Designing a minibinder for the pEK499-p136 HEPN domain-containing protein

The starting design is a 66-residue minibinder that lays two helices against its target, the bacterial pEK499-p136 HEPN domain-containing protein. All structures and binding effects here are computed, not measured, and may be mistaken.

Target sequence: MSAYLKQEFDFIERTKTIIEQYDAIKDSKKYEVTLFMNCFIGLLILPQQHWYDKLPDIGISEKEWGISPDDISFIKKCEKKDINNISRHLRNSISHYRFTAFKDDSNNISKISFHDNNKHDVKTFEATLSVSSLKKFVFRFSELLCDIMKKEKIEL

Starting design: SMEDDLADYEAEVLSGVANLVRRYEREGKPEQARDKLRLAEQMASSILRGFPDNPELARRVAEIMS

Predicted structure:
């Protein structure tokens, strides 16, 4: 338990550090999509459900989360556009391989569309994120997870 | 180097997802294991495309996916 928690925290903290150091790499743009897509997958899939239960009800417009409310083309009427609901839907989308990448005129991946369904294959969420939005979200989400994990470590 | 740190990070993330596949297999959850395997396969392909001149990373990716 304790060693597993430390490994999880170390991974999230390393993710944040890699993102912060990325711009210093010469020709860094060639790694951009690979890095941020895999960071995104890792941050959403690898943390235990326990951390998702601690996510705050912060609206996505309250900080530079990268995701705009207009990027979300569908969400259930009973759900607010907050970090808790959106990250759960994005995690489910990735977990079930329900996303599609789109290329721009230069044949570079520029946007990724995500959708989520319930157990009866009825749509519950749909969003389209630019690579720029994805980069911002990945950094802010790594920050949030680090802060939540630090808080629990202190409160032993 | 920073490029070496980036390559190692990519392998670490891939390894984490591959470990989830093994865990779901042990828990008798074949649909979830299959979904994570598809995800890991896409991640591995993306890493190889993003680092085409890194044979050590390619070997490590192959080892993780084996």
């Amino acid at each position: 338990m304790s060693a597993y928690l430390k490994q999880e925290f170390d991974f999230i903290e390393r993710t944040k550090t890699i993102i912060e150091q990325y711009d210093a790499i010469k020709d860094s743009k060639k790694y951009e999509v690979t890095l941020f897509m895999n960071c995104f997958i890792g941050l959403l899939i690898l943390p235990q459900q326990h951390w998702y239960d601690k996510l705050p009800d912060i609206g996505i417009s309250e900080k530079e989360w990268g995701i705009s409310p207009d990027d979300i083309s569908f969400i259930k009427k009973c759900e607010k556009k907050d970090i808790n609901n959106i990250s759960r839907h994005l995690r489910n989308s990735i977990s079930h391989y329900r996303f599609t990448a789109f290329k721009d005129d230069s044949n570079n991946i520029s946007k990724i569309s995500f959708h989520d369904n319930n157990k009866h294959d009825v749509k519950t969420f749909e969003a389209t994120l630019s690579v720029s939005s994805l980069k911002k979200f990945v950094f802010r989400f790594s920050e949030l997870l680090c802060d939540i994990m630090k808080k629990e470590k202190i409160e032993l | 180097s920073m490029e070496d740190d980036l390559a190692d990070y990519e392998a670490e993330v891939l390894s984490g997802v591959a470990n989830l596949v093994r865990r779901y297999e042990r828990e008798g959850k074949p649909e979830q294991a299959r979904d994570k395997l598809r995800l890991a396969e896409q991640m591995a392909s993306s890493i190889l495309r993003g680092f085409p001149d890194n044979p050590e990373l390619a070997r490590r990716v192959a080892e993780i996916m084996s």

On the binder's first helix, Y9 nestles among target F11, R14, T15, I18 and C39, while D8 and E12 form salt bridges with target R14. On the second, L39 rests against target I41, I94, Y97 and F99, with binder R38 and Q42 also meeting target Y97. Each mutant is made from the working design, the best one so far, and edit positions always refer to the binder.

(1) The mutant with E to N at position 10, V to L at position 13 and D to N at position 35 is predicted to bind more tightly than the starting design. Binder N10 keeps the hydrogen bond to target N38 but leaves target L35, and the longer L13 reaches target N38 as well as F11. Binder N35 still touches target H96, without the old hydrogen bond. No single edit can take the credit, and all three enter the working design.

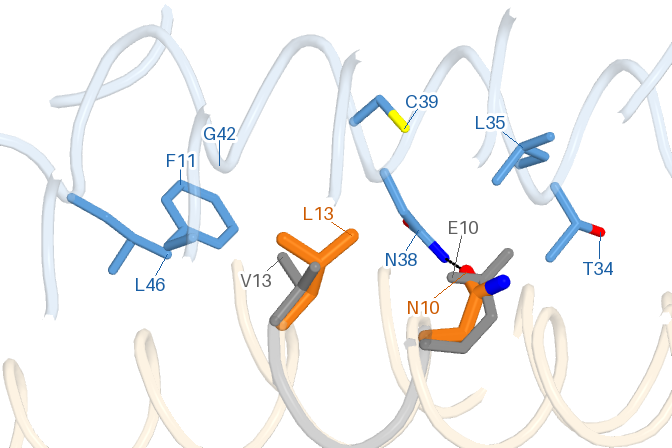
V to L at position 13 and E to N at position 10, with old side chains gray, new ones orange and target residues, including F11 and N38, blue. The close-ups each come from a single predicted structure, whose polar contacts are dashed; the text counts only contacts that most of the models share.

(2) Placing E to Y at position 12 in the working design shifts predicted binding unfavorably. The glutamate only grazes target R14, whereas the tyrosine leans on target F11. Elsewhere, binder D5, L6 and V17 lose contacts with target R14, I18 and I45, respectively, which may outweigh the new packing.

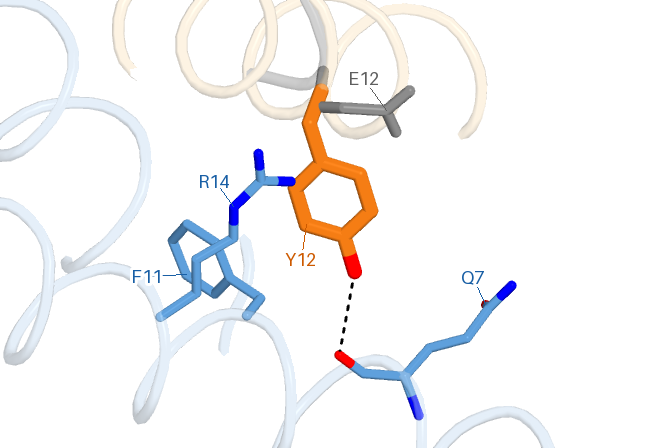
E to Y at position 12, beside target Q7, F11 and R14.

(3) The model says R to I at position 38 weakens the interface, so arginine stays. Both side chains lie against target Y97, and the contacts do not explain the difference.

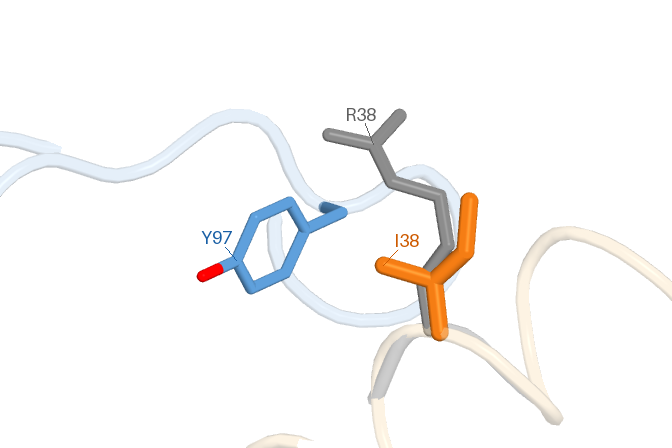
R to I at position 38, beside target Y97.

(4) Against the working design, E to D at position 3, E to I at position 12 and L to I at position 39 together come out worse in the prediction. The shorter D3 loses its hydrogen bond and packing with target Y31, while I12 remains marginal to target R14. Binder I39 trades target I41 and F99 for I45 and a backbone hydrogen bond to Y97. The losses at either end could be responsible.

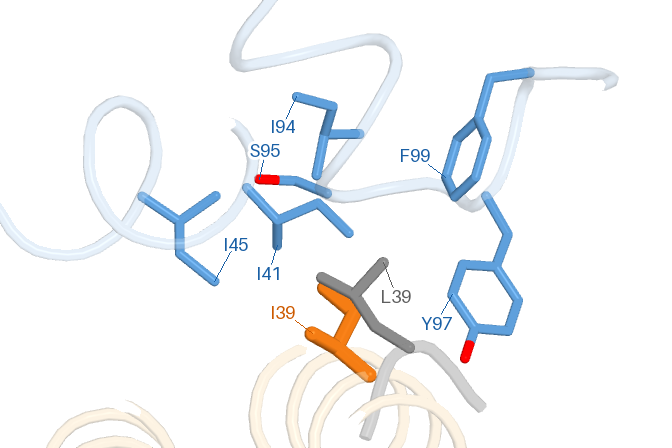
L to I at position 39, among target I41, I45, I94, Y97 and F99.

(5) With E to M at position 3, modelled binding falls far behind that of the working design. Methionine finds no stable partner where glutamate hydrogen-bonds to target Y31, and binder L6 slips off target Y31 and L35. This suggests that the glutamate helps seat the start of the first helix.

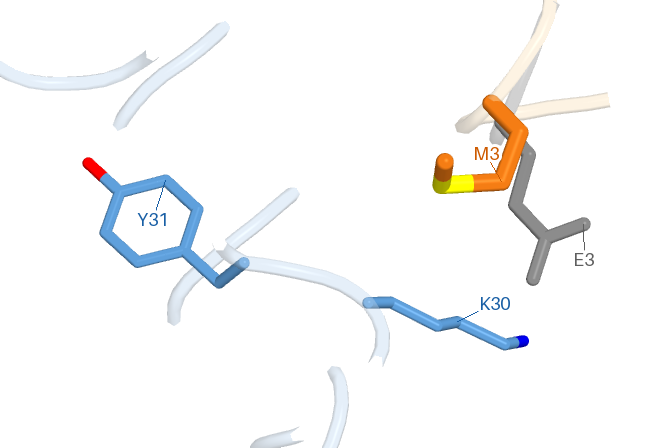
E to M at position 3, near target K30 and Y31.

(6) The mutant with E to V at position 3, D to E at position 8 and V to S at position 17 is expected to bind much less tightly than the working design. Position 3 again lets go of target Y31, position 8 loses its salt bridge to target R14, and the small, polar serine only brushes target I45. Binder E12 picks up a salt bridge to target R14, apparently too little compensation.

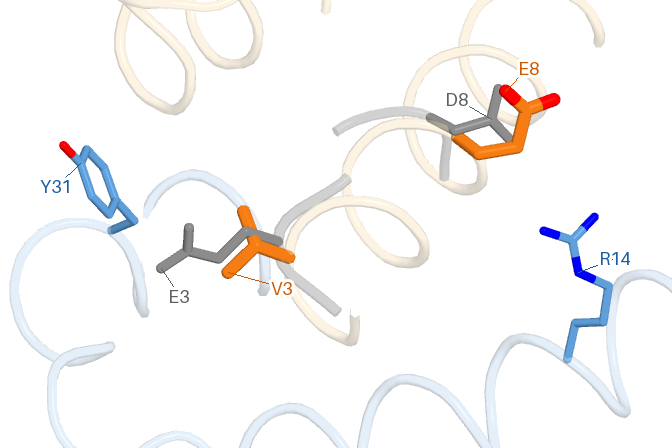
E to V at position 3 and D to E at position 8, with target Y31 and R14.

(7) Introducing F to M at position 51 lowers predicted binding sharply. From a binder loop, phenylalanine covers target Y31 and T34, but methionine reaches only Y31. Binder L6 and L20 also lose some packing, so the rigid ring may steady the interface in a way a flexible chain cannot.

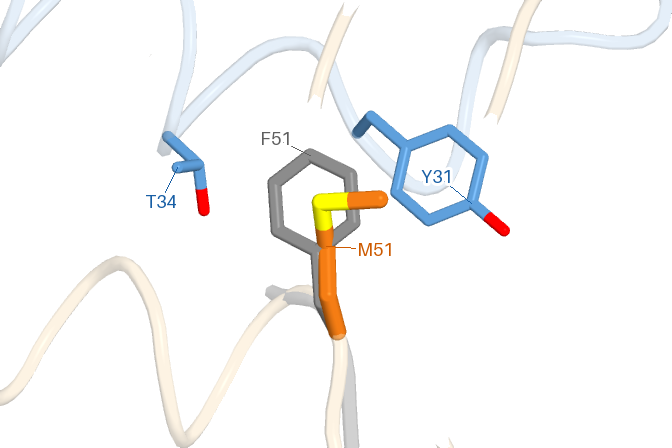
F to M at position 51, beside target Y31 and T34.

(8) According to the model, R to H at position 38 gives a weaker interface. Histidine touches target Y97 just as arginine and isoleucine do. Arginine's length or positive charge may matter, though the contacts cannot tell us.

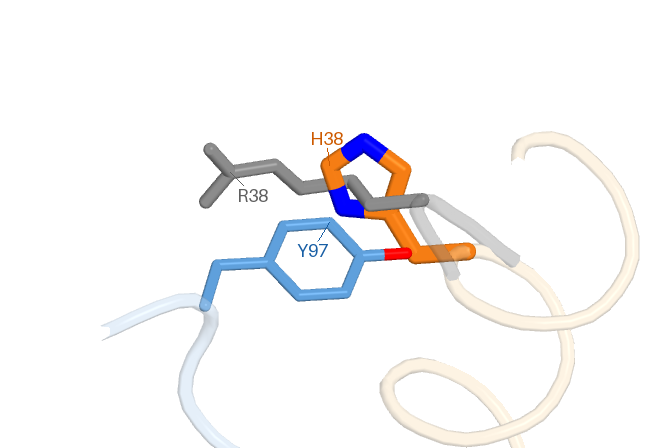
R to H at position 38, next to target Y97.

(9) Compared with the working design, Q to F at position 42 is computed to be better. Glutamine touches target Y97 and F99 and hydrogen-bonds to the former. Phenylalanine gives up that bond, keeps both neighbors and adds target M37, I41 and A101. Filling this hydrophobic patch seems worth more than the polar contact, and the edit is carried forward.

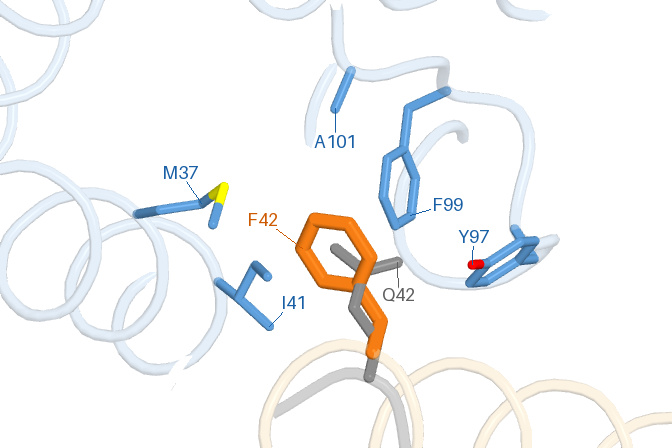
Q to F at position 42, among target M37, I41, Y97, F99 and A101.

(10) With N to Q at position 35, predicted binding trails the new working design by a wide margin. The amide sits one carbon farther out, yet both residues rest on target H96. The contacts leave this large drop unexplained.

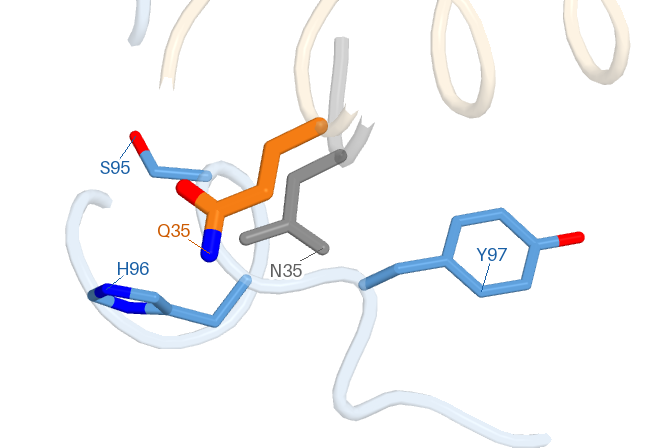
N to Q at position 35, near target S95, H96 and Y97.

(11) The mutant with G to Q at position 16, V to F at position 17 and L to Q at position 20 is predicted to bind less well than the working design. Binder Q16 meets target L46, and F17 spreads over target I41, G42, I45 and L46. However, position 20 largely withdraws from target I45 and L46, and binder L39 loses target I41. The added bulk may displace more useful packing.

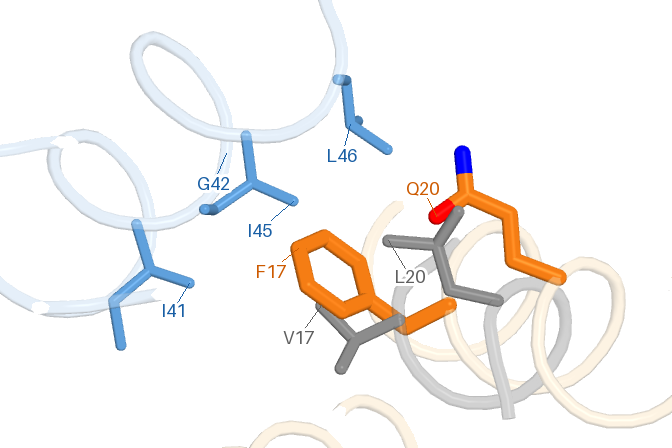
V to F at position 17 and L to Q at position 20, with target I41, G42, I45 and L46.

(12) Combining L to S at position 13, L to A at position 20 and R to S at position 49 moves computed binding steeply downward. Binder S13 keeps target F11 but loses N38, and binder A20 no longer reaches target I45 or L46. Position 49 sheds a positive charge near target K103, but any relief is probably swamped by shrinking two leucines.

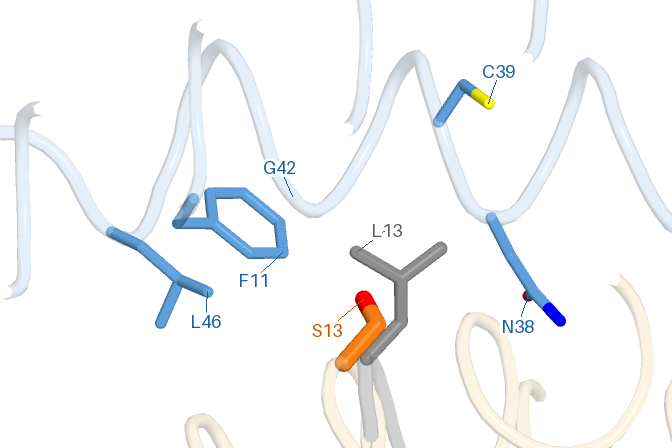
L to S at position 13, with target residues including F11 and N38.

(13) The model finds that L to V at position 6 loosens the interface. Leucine lies against target Y31 and L35, while valine touches target I18 instead. The shorter side chain probably cannot span this hydrophobic surface.

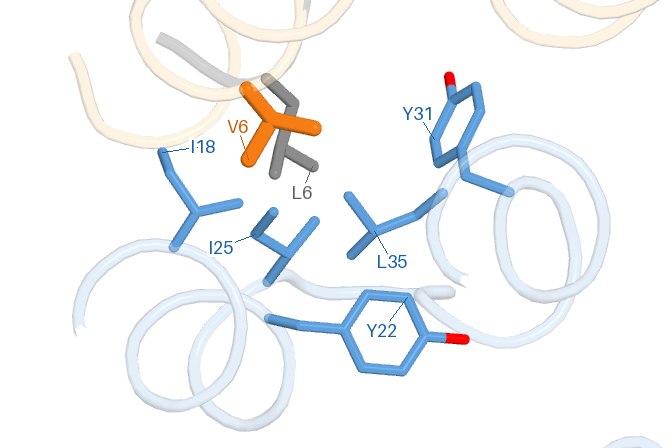
L to V at position 6, among target I18, Y22, I25, Y31 and L35.

(14) Set against the working design, the mutant with L to I at position 13, K to E at position 36 and R to E at position 38 is predicted to be far worse. The original residues engage target F11, N38, I45, S95 and Y97, but the mutant cannot be placed reliably, leaving no new contacts to compare. The two charge reversals are plausible suspects, though neither is tested alone.

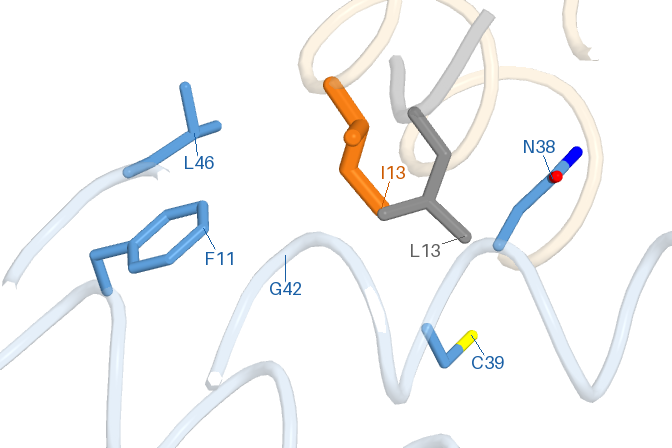
L to I at position 13, with target F11, N38, C39, G42 and L46.

(15) With D to E at position 5, Y to F at position 9 and F to G at position 42, modelled binding falls short of the working design's. Binder E5 swaps a backbone hydrogen bond to target R14 for a salt bridge, and F9 lacks the hydroxyl that bonds to target T15. Glycine vacates the whole patch around target F99, a likely cost given mutant 9.

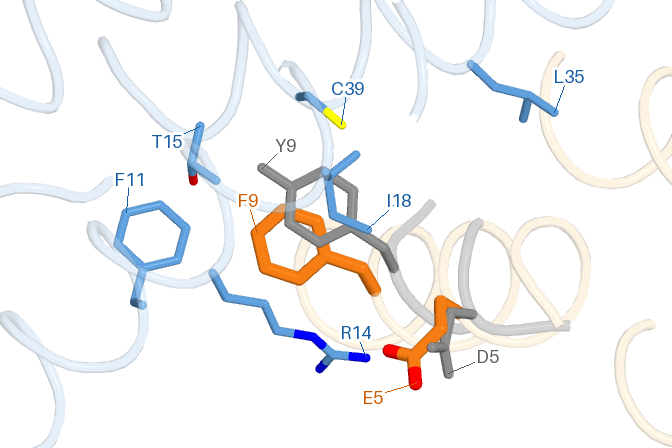
Y to F at position 9 and D to E at position 5, near target F11, R14, T15 and I18.

(16) Adding S to I at position 46 shifts predicted binding favorably. Serine's side-chain hydrogen bond to target T34 disappears, but the backbone bond remains, and isoleucine gains packing against target M37 and N38. It plausibly extends the nonpolar surface beside binder F42, which also touches target M37. The edit joins the working design.

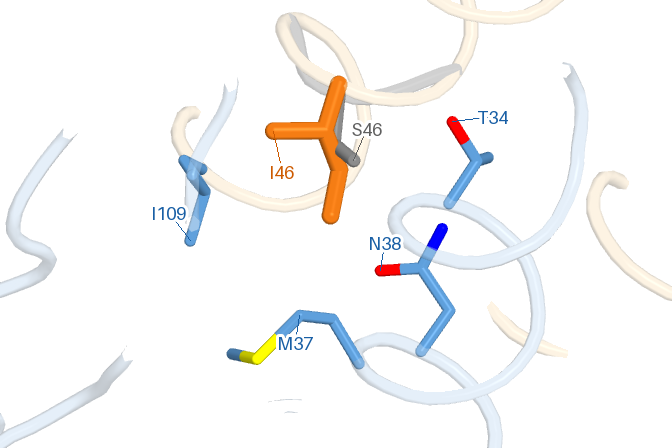
S to I at position 46, with target T34, M37, N38 and I109.

(17) The model says L to M at position 6, I to E at position 47 and R to K at position 49 together weaken the interface greatly. Methionine keeps target I25 and L35 but loses I18, Y22 and Y31. Lysine stays near the like charge of target K103 without arginine's hydrogen bond to the target N107 backbone, and glutamate merely skims target N38. Binder D5 also releases target R14, so several losses may contribute.

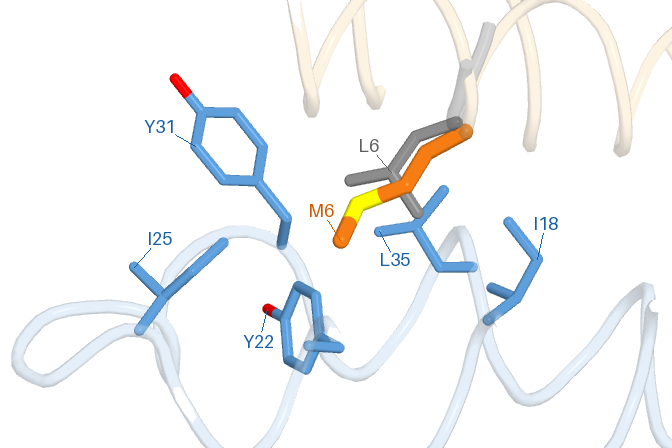
L to M at position 6, among target I18, Y22, I25, Y31 and L35.

(18) The mutant with L to V at position 13, L to F at position 39 and R to D at position 49 is expected to bind far more weakly than the working design. Binder V13 keeps the same partners and F39 adds target I45, but D49 loses the hydrogen bond to target N107. Binder D5 loses its salt bridge to target R14, and K36 its bond to the target S95 backbone. These polar losses may outweigh the extra packing.

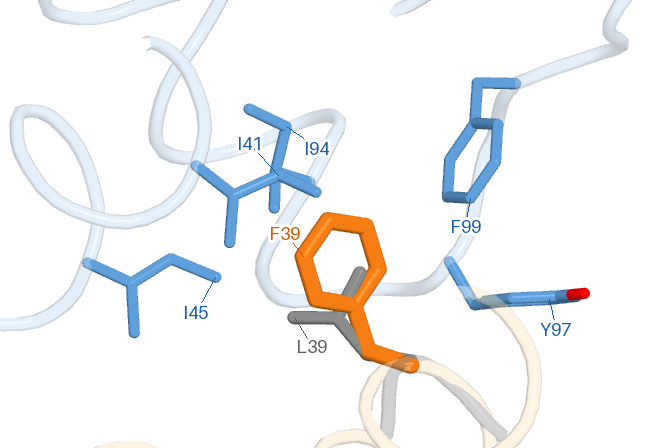
L to F at position 39, among target I41, I45, I94, Y97 and F99.

The best design overall is mutant 16. It carries E to N at position 10, V to L at position 13, D to N at position 35, Q to F at position 42 and S to I at position 46. It is predicted to bind far better than the start, with a confidently modelled interface.

Final design: SMEDDLADYNAELLSGVANLVRRYEREGKPEQARNKLRLAEFMASIILRGFPDNPELARRVAEIMS

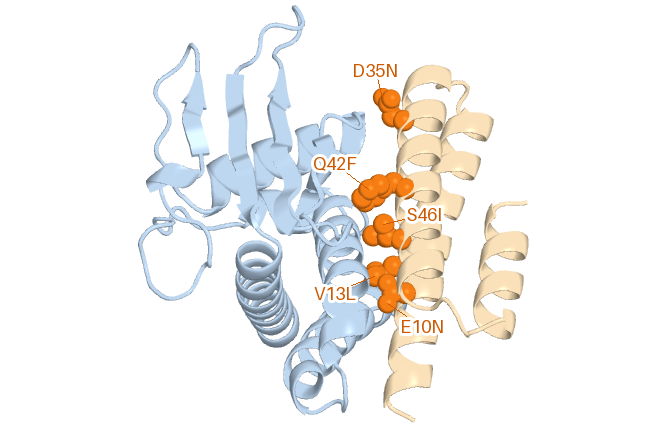
The final complex, with the target pale blue, the binder pale orange and side chains that differ from the start as orange spheres.

The predictions favor a binder that covers the target's M37, I41 and F99 patch with sizeable hydrophobic side chains. Binder F42 and I46 are the clearest cases, each helping on its own despite giving up a hydrogen bond, with L39 alongside. Single edits also support leucine at position 6, glutamate at 3 and phenylalanine at 51, all around target Y31. Asparagine at 35 and arginine at 38 are preferred for less evident reasons.

With evidence only from combined edits, the predictions also favor keeping the binder's acidic D5 and D8 by target R14, its Y9 bonded to target T15, its N10 and L13 at target N38, and its L20 and R49. They disfavor shrinking the interface leucines, putting tyrosine at position 12, and the combination that makes positions 36 and 38 acidic. Extra bulk appears to pay where it fills open hydrophobic surface and leaves the neighboring anchors largely in place.